The starting design is an antibody Fv modelled against a DUF4440 domain-containing protein, with its loops gathered around one helix and a neighboring strand. All structures here are predicted, and every binding outcome is computed from them rather than measured.

Target sequence: MRRYARQAIFAILLPLSTVAAQQPLSPQLPSQSSHSSALDPLAVPSAVSPLAQPSASPGVLFLYDLEHRFAASVAAGGGKAFATWFADDAVALNNGRPAVLGRGNIAASATWDPHTYQLTWTPQGAQMLPSNDSGFTWGHYEGHSVDQHGQPVVTAGRYITLWKKTADGSWKVVLDASANEPPAAGDCCTLPKP

Starting design: VH: EVQLVQSGAEVKKPGSSVKVSCKASGGSFKHDDISWVRQAPGQGLEWMGVIFVIVGATNYAQKFQGRVTITADESTSTAYMELSSLRSEDTAVYYCARRHMHKLDSWSWGQGTLVTVSS VL: NFMLTQPHSVSESPGKTVTISCTRSSGSISDSPVQWYQQRPGSAPTTVIYEDDERPSGVPDRFSGSIDSSSNSASLTISGLKTEDEADYYCQSKDYDTAEDVFGGGTKLTVL

A model of the two together, with the target as the first chain:
């Protein structure tokens, strides 16, 4: 019981492989010189502000579709399904852990059962690079399980997923990374449950 | 189980606009992609556009670009499709269809809304 | 956008097997997952196959989907045909160059 619970907790912490590297350039300005009108990038998103609600390019919509399929596959198939989305030479970077190099090693570490551990994520942004054969998604991930007493355990953070079109035309994850999020503003700002 | 309930049938004159609603129940609405698909009498299914609710991004079929607007209201879990400058050939049943971010099912369909454009 | 071409109609007897084709006009059928929808008269469509060959909960295993890269097509196969299977069937996939969903023209299945 105790050893089984410890291994389960370790497995919960291990499989989170999402990416968060770069934010799109944010037009933040120093507050000291307070020139705020046209340079307030976080102004209330209204229907009249094109910068607050930009039309997505076909490339960005494609990456969201890829991410939907990836997330749905993992919700159903757990760690086994997760590993199938990676390129042969992919890299997984989990915050505070050694890099996992290659799909074989990612598959060896991605062993969770979706009935006992649910890894989910929610996109917050995407960018297709100019070549149209690579791009990234980023957002929030959560790992949900229970401890040996039946109490919920939640691990969470930021992720980035770097996608690349392979020579055969299929799209694979070539880099998956996680990072810490800033502390939430209390419980009022937790992400919706899946 | 996700349910999609659409607004009732409408009769419209040429040149006017129609706005059809699609209310989702079950699950988290903001993780949904909501597509609109129409079917003219005796014809096949025709995709009109989509909204990715979580990011607010839209895409419209080229045929409808400039006439269709798709929006979503998270507070009411409702998507809307507005089609302007109506013509008689816009007479059709209009369907909403939902795909949730973390579900394997591709689409759940609303019951359809008949819009009749009579000249 | 590419086109998805289906036969206008197919017919077959109860208990037999029918296959409905869906041929993609340009680019590879394998570039995007194919879905299949059933629509009975007066009803909304329902999904019978998604992701090429997966069945939603509640869809009988006599419905199956497949891809044939050599003919650039998808197929819906219904074995053990029942009179309740009489409906219109549509294939669908996404054109990733435009991010638009494309539907086939539809196939009327008649069970004689």
């Amino acid at each position: 019981m105790r050893r089984y619970a410890r291994q389960a907790i370790f497995a919960i912490l291990l499989p989170l492989s999402t990416v968060a590297a770069q934010q799109p350039l944010s037009p933040q300005l120093p507050s000291q010189s307070s020139h705020s009108s046209a340079l307030d990038p976080l102004a209330v998103p209204s229907a009249v502000s094109p910068l607050a609600q930009p039309s997505a390019s076909p490339g960005v919509l494609f990456l969201y579709d890829l991410e939907h399929r990836f997330a749905a596959s993992v919700a159903a198939g757990g760690g086994k399904a997760f590993a199938t989305w990676f390129a042969d030479d992919a890299v997984a970077l989990n915050n505070g852990r050694p890099a996992v190099l290659g799909r074989g090693n990612i598959a060896a570490s991605a062993t969770w059962d979706p009935h006992t551990y649910q890894l989910t994520w929610t996109p917050q942004g995407a960018q297709m690079l100019p070549s149209n054969d690579s791009g990234f998604t980023w957002g929030h991930y959560e790992g949900h399980s229970v401890d040996q007493h039946g109490q919920p355990v939640v691990t969470a953070g930021r992720y980035i997923t770097l996608w690349k079109k392979t020579a055969d035309g299929s799209w694979k994850v070539v880099l998956d990374a996680s990072a810490n999020e800033p502390p939430a503003a209390g419980d009022c700002c937790t992400l919706p449950k899946p | 189980e996700v349910q999609l309930v659409q607004s009732g049938a409408e009769v419209k004159k040429p040149g006017s606009s129609v706005k059809v609603s699609c209310k989702a129940s079950g699950g988290s609405f903001k993780h949904d992609d909501i597509s609109w698909v129409r079917q003219a009498p005796g014809q096949g299914l025709e995709w009109m556009g989509v909204i990715f609710v979580i990011v607010g991004a839209t895409n419209y079929a080229q045929k409808f670009q400039g006439r269709v607007t798709i929006t979503a209201d998270e507070s009411t879990s409702t998507a809307y499709m507005e089609l302007s400058s109506l013509r008689s050939e816009d007479t059709a049943v209009y369907y909403c269809a939902r795909r949730h971010m973390h579900k394997l099912d591709s689409w759940s369909w609303g019951q359809g809304t008949l819009v009749t454009v009579s000249s | 956008n590419f086109m998805l071409t289906q036969p206008h109609s197919v017919s077959e007897s109860p208990g037999k097997t029918v296959t409905i084709s869906c041929t993609r006009s340009s680019g590879s059928i394998s570039d995007s997952p194919v879905q299949w929808y059933q629509q009975r008269p007066g009803s909304a469509p329902t999904t019978v196959i998604y992701e090429d060959d997966e069945r939603p909960s509640g869809v009988p295993d006599r419905f199956s989907g497949s891809i044939d890269s050599s003919s650039n097509s998808a197929s819906l196969t219904i074995s053990g045909l029942k009179t309740e299977d009489e409906a219109d069937y549509y294939c669908q996939s996404k054109d990733y160059d435009t991010a638009e969903d494309v539907f086939g023209g539809g196939t009327k299945l008649t069970v004689l």

Binder residues carry H: for the heavy chain or L: for the light chain, while target residues have no prefix. Numbering runs sequentially along each chain.

On the helix, H:R99 forms a salt bridge with D65 and a hydrogen bond to H68, and L:E51 pairs with R69. H:M101 lies against H68 and P123, H:F52 covers L61 and Y64, and the third light-chain loop meets the stretch from P58 to D65. Along the strand, H:H31 hydrogen-bonds to T122, and H:H102 to the backbone of W121.

The first mutant, A to D at position L:99, is predicted to be deleterious. The alanine, in CDR-L3, rests on P58 and L61. A carboxylate probably suits these nonpolar neighbors poorly, but the mutant cannot be placed reliably, so its contacts are unknown. The starting design remains the running best.

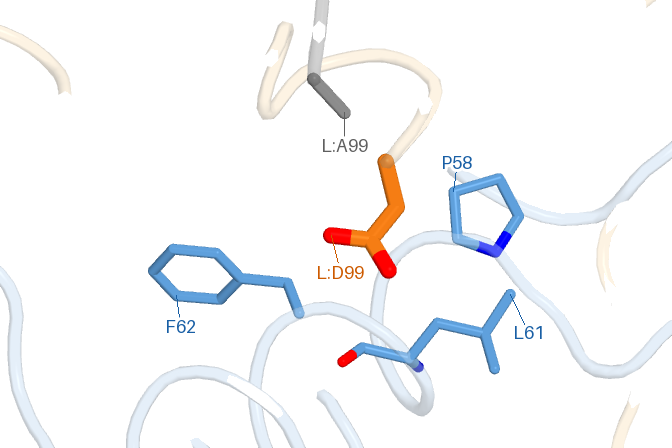
A to D at position L:99 is shown beside P58, L61 and F62, with the old side chain gray, the new one orange and target residues blue. Dashes in these pictures mark polar contacts in a single prediction; only those that persist from model to model count as bonds in the text.

With L to A at position H:104, the modelled interaction gets much stronger. This CDR-H3 leucine presses against A72 and A76, which alanine only grazes. The binder shifts, H:D33 gains a hydrogen bond to H68, and H:M101 adds packing on A71 and a backbone hydrogen bond with A72. The leucine may have been propping the loop away from the helix. This mutant becomes the running best.

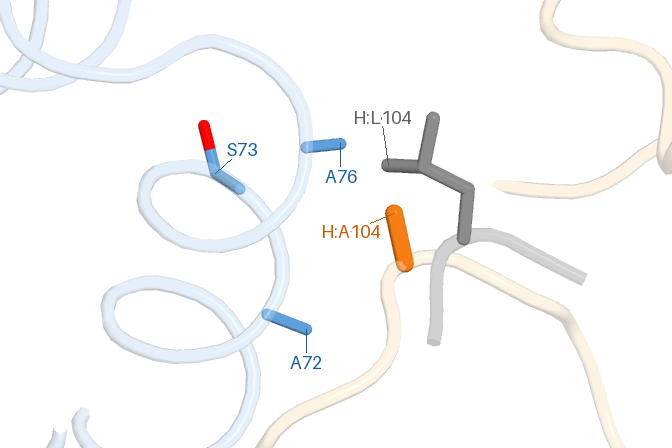
L to A at position H:104 is shown with A72, S73 and A76.

I to M at position H:34 is predicted to be neutral. Neither side chain at this CDR-H1 site keeps a lasting contact with the target, which may be why the swap matters little even though the binder moves. Isoleucine stays.

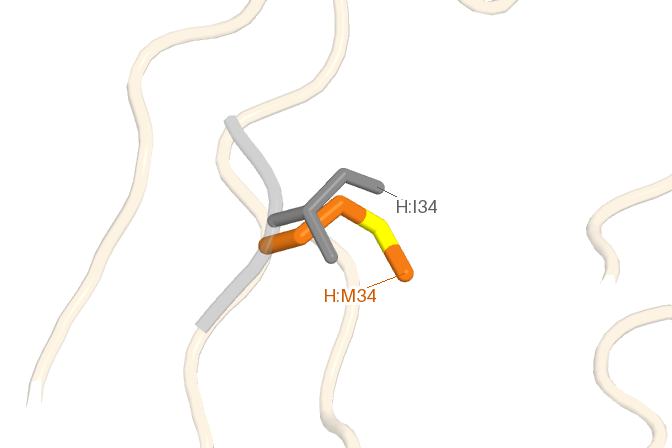
I to M at position H:34 is shown with no target residue near enough to draw.

A to M at position L:99 is computed to be favorable. In the running best, alanine reaches only L61, whereas methionine spreads across L61, F62 and D65 as the binder resettles. Taken with the aspartate result, this suggests a patch that rewards a long, nonpolar side chain. The methionine is carried forward.

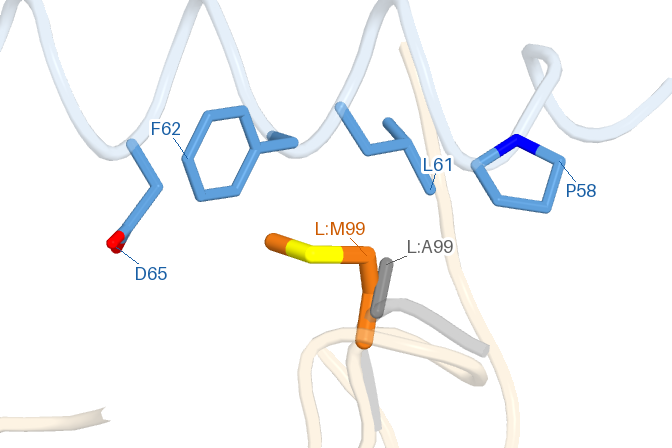
A to M at position L:99 appears alongside P58, L61, F62 and D65.

Combining M to L at position H:101 with E to R at position L:51 is predicted to diminish binding sharply. Methionine nestles among E67, H68, A71, W121 and P123, while the branched leucine merely brushes the helix. In CDR-L2, arginine removes the salt bridge and brings the same charge as its former partner R69. Contacts from H:D33 to H68 and L:P33 to R69 also disappear, although L:Y96 gains a hydrogen bond to R69. Either mutation could account for the damage, and neither is kept.

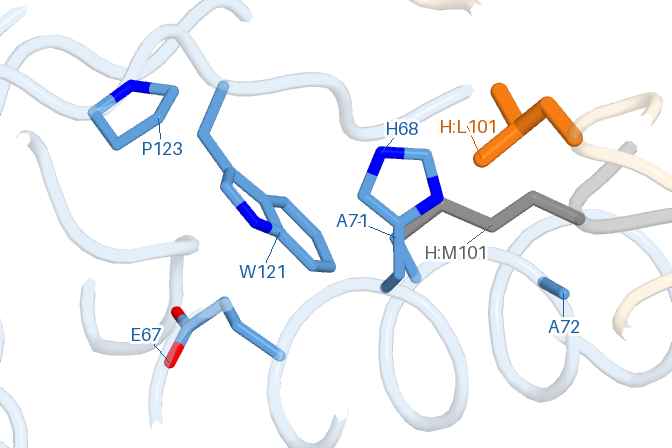
M to L at position H:101 is drawn among E67, H68, A71, A72, W121 and P123.

After R to Q at position H:99, the modelled interaction gets much weaker. This CDR-H3 arginine pairs with D65 while also packing and hydrogen-bonding against H68. Glutamine, shorter and uncharged, holds on to neither. H:D33 and H:M101 lose some helix packing too, suggesting that arginine anchors its surroundings. The running best is unchanged.

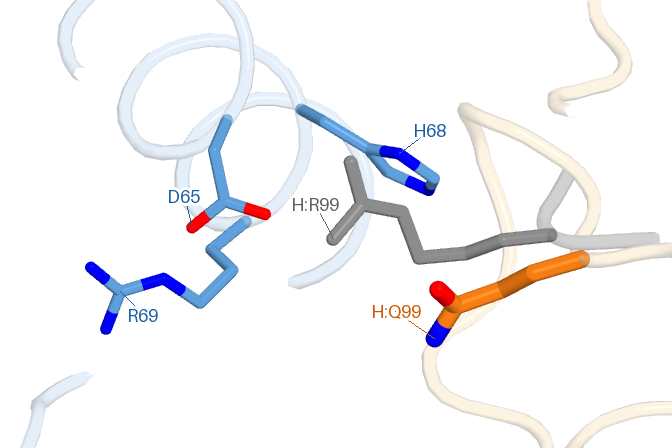
R to Q at position H:99 is shown with D65, H68 and R69.

I to S at position H:54 is predicted to boost binding. The CDR-H2 isoleucine sits on T122 and P123, which serine hardly reaches. As the binder moves, H:F52 gains packing on D65 and H68, and H:V55 on P123, while L:Y96 loses its hydrogen bond to D65. A smaller residue seems to let its neighbors settle closer. Serine joins the running best.

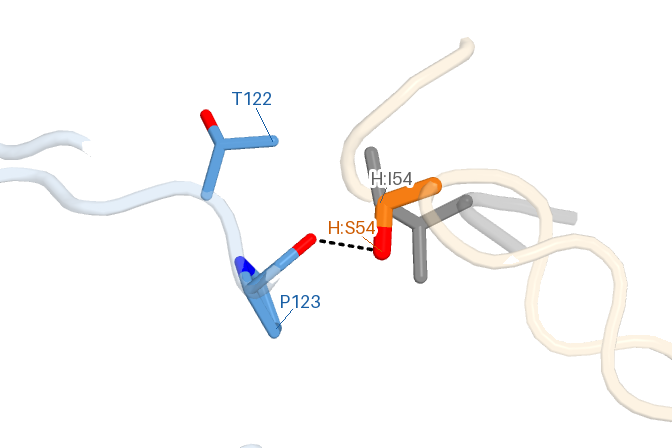
I to S at position H:54 appears beside T122 and P123.

Together, T to I at position H:58 and S to G at position H:106 are predicted to be beneficial. In CDR-H2, threonine skims S55, A56 and L61, whereas isoleucine makes a backbone-to-backbone hydrogen bond with A56. Nearby, H:N59 and the backbone of H:Y60 gain hydrogen bonds to S55. Position H:106, in CDR-H3, has no stable target contact before or after. This mutant alone cannot separate the two effects, and both mutations are carried forward.

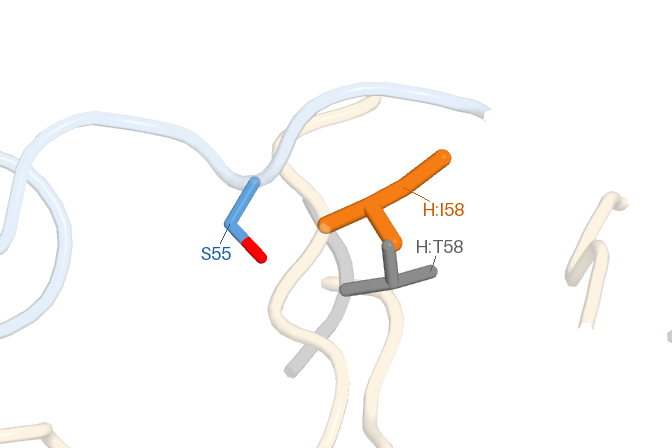
T to I at position H:58 is shown next to S55.

K to Y at position L:94 is computed to be strongly unfavorable. The CDR-L3 lysine lies against D65, where its positive charge probably complements the acid. The bulky, neutral tyrosine finds no lasting contact, and the binder shifts. L:Y96 regains its hydrogen bond to D65, apparently too little to compensate. Lysine is retained.

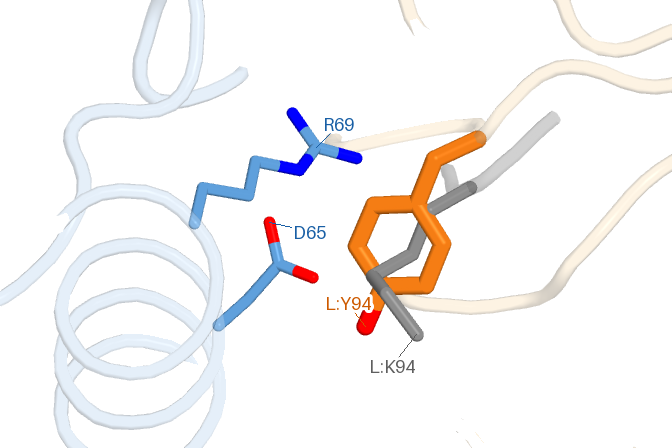
K to Y at position L:94 is drawn with D65 and R69.

H to Y at position H:102 is predicted to diminish binding. Both rings at this CDR-H3 site touch A71, T120 and W121 and hydrogen-bond to the W121 backbone, and tyrosine also reaches A75. The binder moves, but the contacts do not explain the loss. Histidine stays.

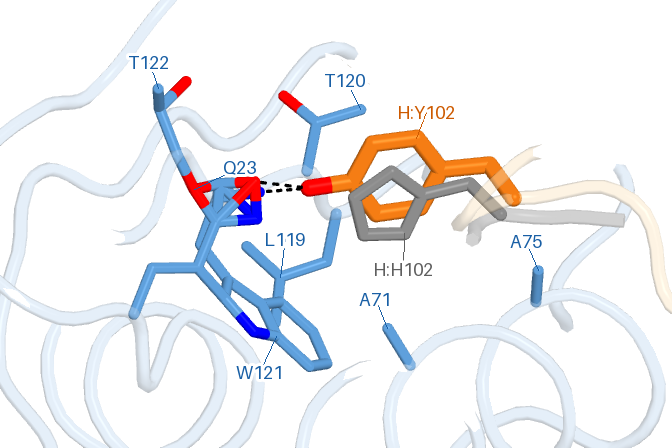
H to Y at position H:102 is shown among target residues including A71, A75, T120 and W121.

I to T at position H:58, which restores the original residue, is predicted to be neutral. The backbone bond with A56 goes, as do the neighboring hydrogen bonds to S55, so these appear to add little. That points to H:G106 as the likelier source of the earlier gain, perhaps through the shape or flexibility of CDR-H3. The running best keeps isoleucine.

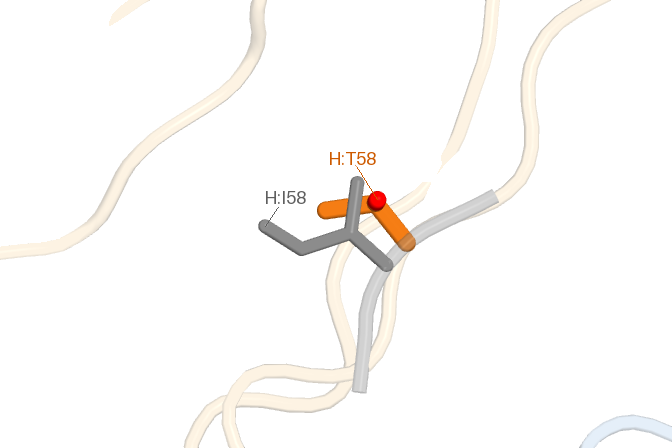
I to T at position H:58 appears with no target residue close enough to include.

With Y to I at position L:96, the modelled interaction stays about as strong. Either CDR-L3 side chain rests on F62, so the aromatic ring seems dispensable. Added packing of H:A104 on A72 and L:E51 on R69 brings no clear advantage, and tyrosine remains.

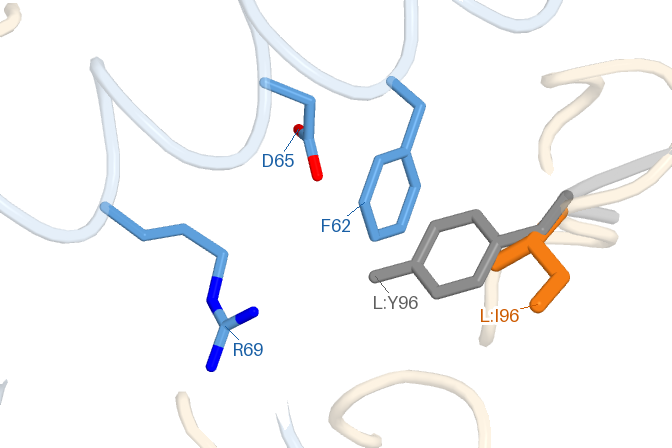
Y to I at position L:96 is shown with F62, D65 and R69.

Pairing N to Y at position H:59 with M to K at position H:101 is predicted to be highly deleterious. The CDR-H2 tyrosine still touches L61, but the hydrogen bonds to S55 vanish. Lysine keeps H68 and A71 while giving up E67, W121, P123 and the backbone bond with A72, and H:H102 loses its hold on W121. Since the S55 bonds looked expendable earlier, a charge in methionine's largely nonpolar niche is the likelier cause, though it is not tested alone. Both mutations are dropped.

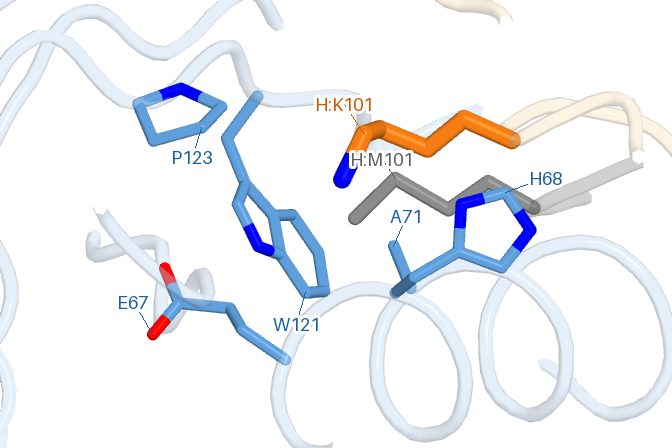
M to K at position H:101 is drawn among E67, H68, A71, W121 and P123.

Y to D at position L:96 is predicted to be neutral. Aspartate contacts F62 as tyrosine does, and H:A104 picks up A72 as the binder shifts. With aromatic, branched and acidic residues faring alike, this site looks permissive. The running best keeps tyrosine.

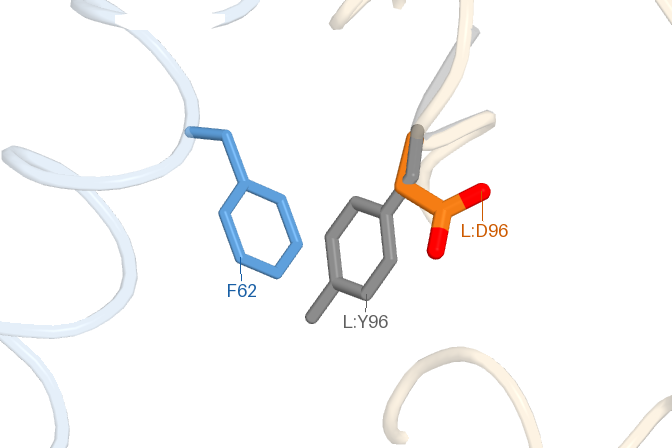
Y to D at position L:96 is shown near F62, with the old binder laid onto the new pose.

The best design overall carries I to S at position H:54, T to I at position H:58, L to A at position H:104, S to G at position H:106 and A to M at position L:99. Its predicted binding is much stronger than that of the starting design, and its interface is modelled with confidence.

Final design: VH: EVQLVQSGAEVKKPGSSVKVSCKASGGSFKHDDISWVRQAPGQGLEWMGVIFVSVGAINYAQKFQGRVTITADESTSTAYMELSSLRSEDTAVYYCARRHMHKADGWSWGQGTLVTVSS VL: NFMLTQPHSVSESPGKTVTISCTRSSGSISDSPVQWYQQRPGSAPTTVIYEDDERPSGVPDRFSGSIDSSSNSASLTISGLKTEDEADYYCQSKDYDTMEDVFGGGTKLTVL

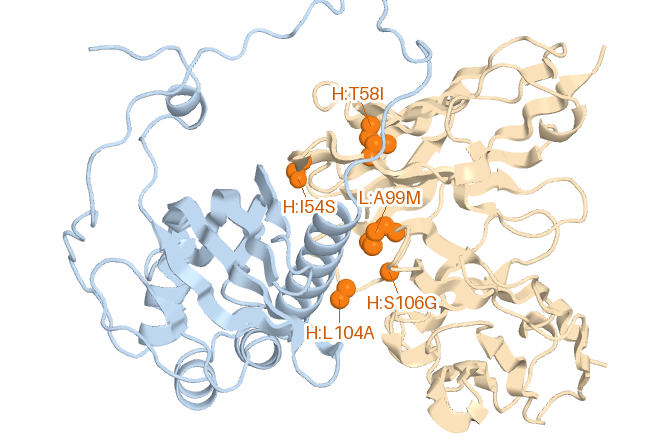
The whole final complex is shown with the target pale blue, the binder pale orange and side chains that differ from the start as orange spheres.

Against this target, the predictions favor a binder centered on the helix around D65 and H68. They call for positive side chains at H:99 and L:94, facing D65, where the neutral replacements tried are very costly. They also support a flexible, nonpolar methionine at H:101, spanning helix and strand, and an acid at L:51 opposite R69, although that evidence comes from paired mutations. Histidine is preferred to tyrosine at H:102, and a long hydrophobic residue suits L:99, beside L61 and F62.

Around this core, the predictions favor small residues at H:54 and H:104, and probably glycine at H:106, while H:34, H:58 and L:96 tolerate the alternatives tried. The things to avoid are an acid at L:99, loss of positive charge near D65, and bulk at the rim that may keep the central residues from settling onto the helix.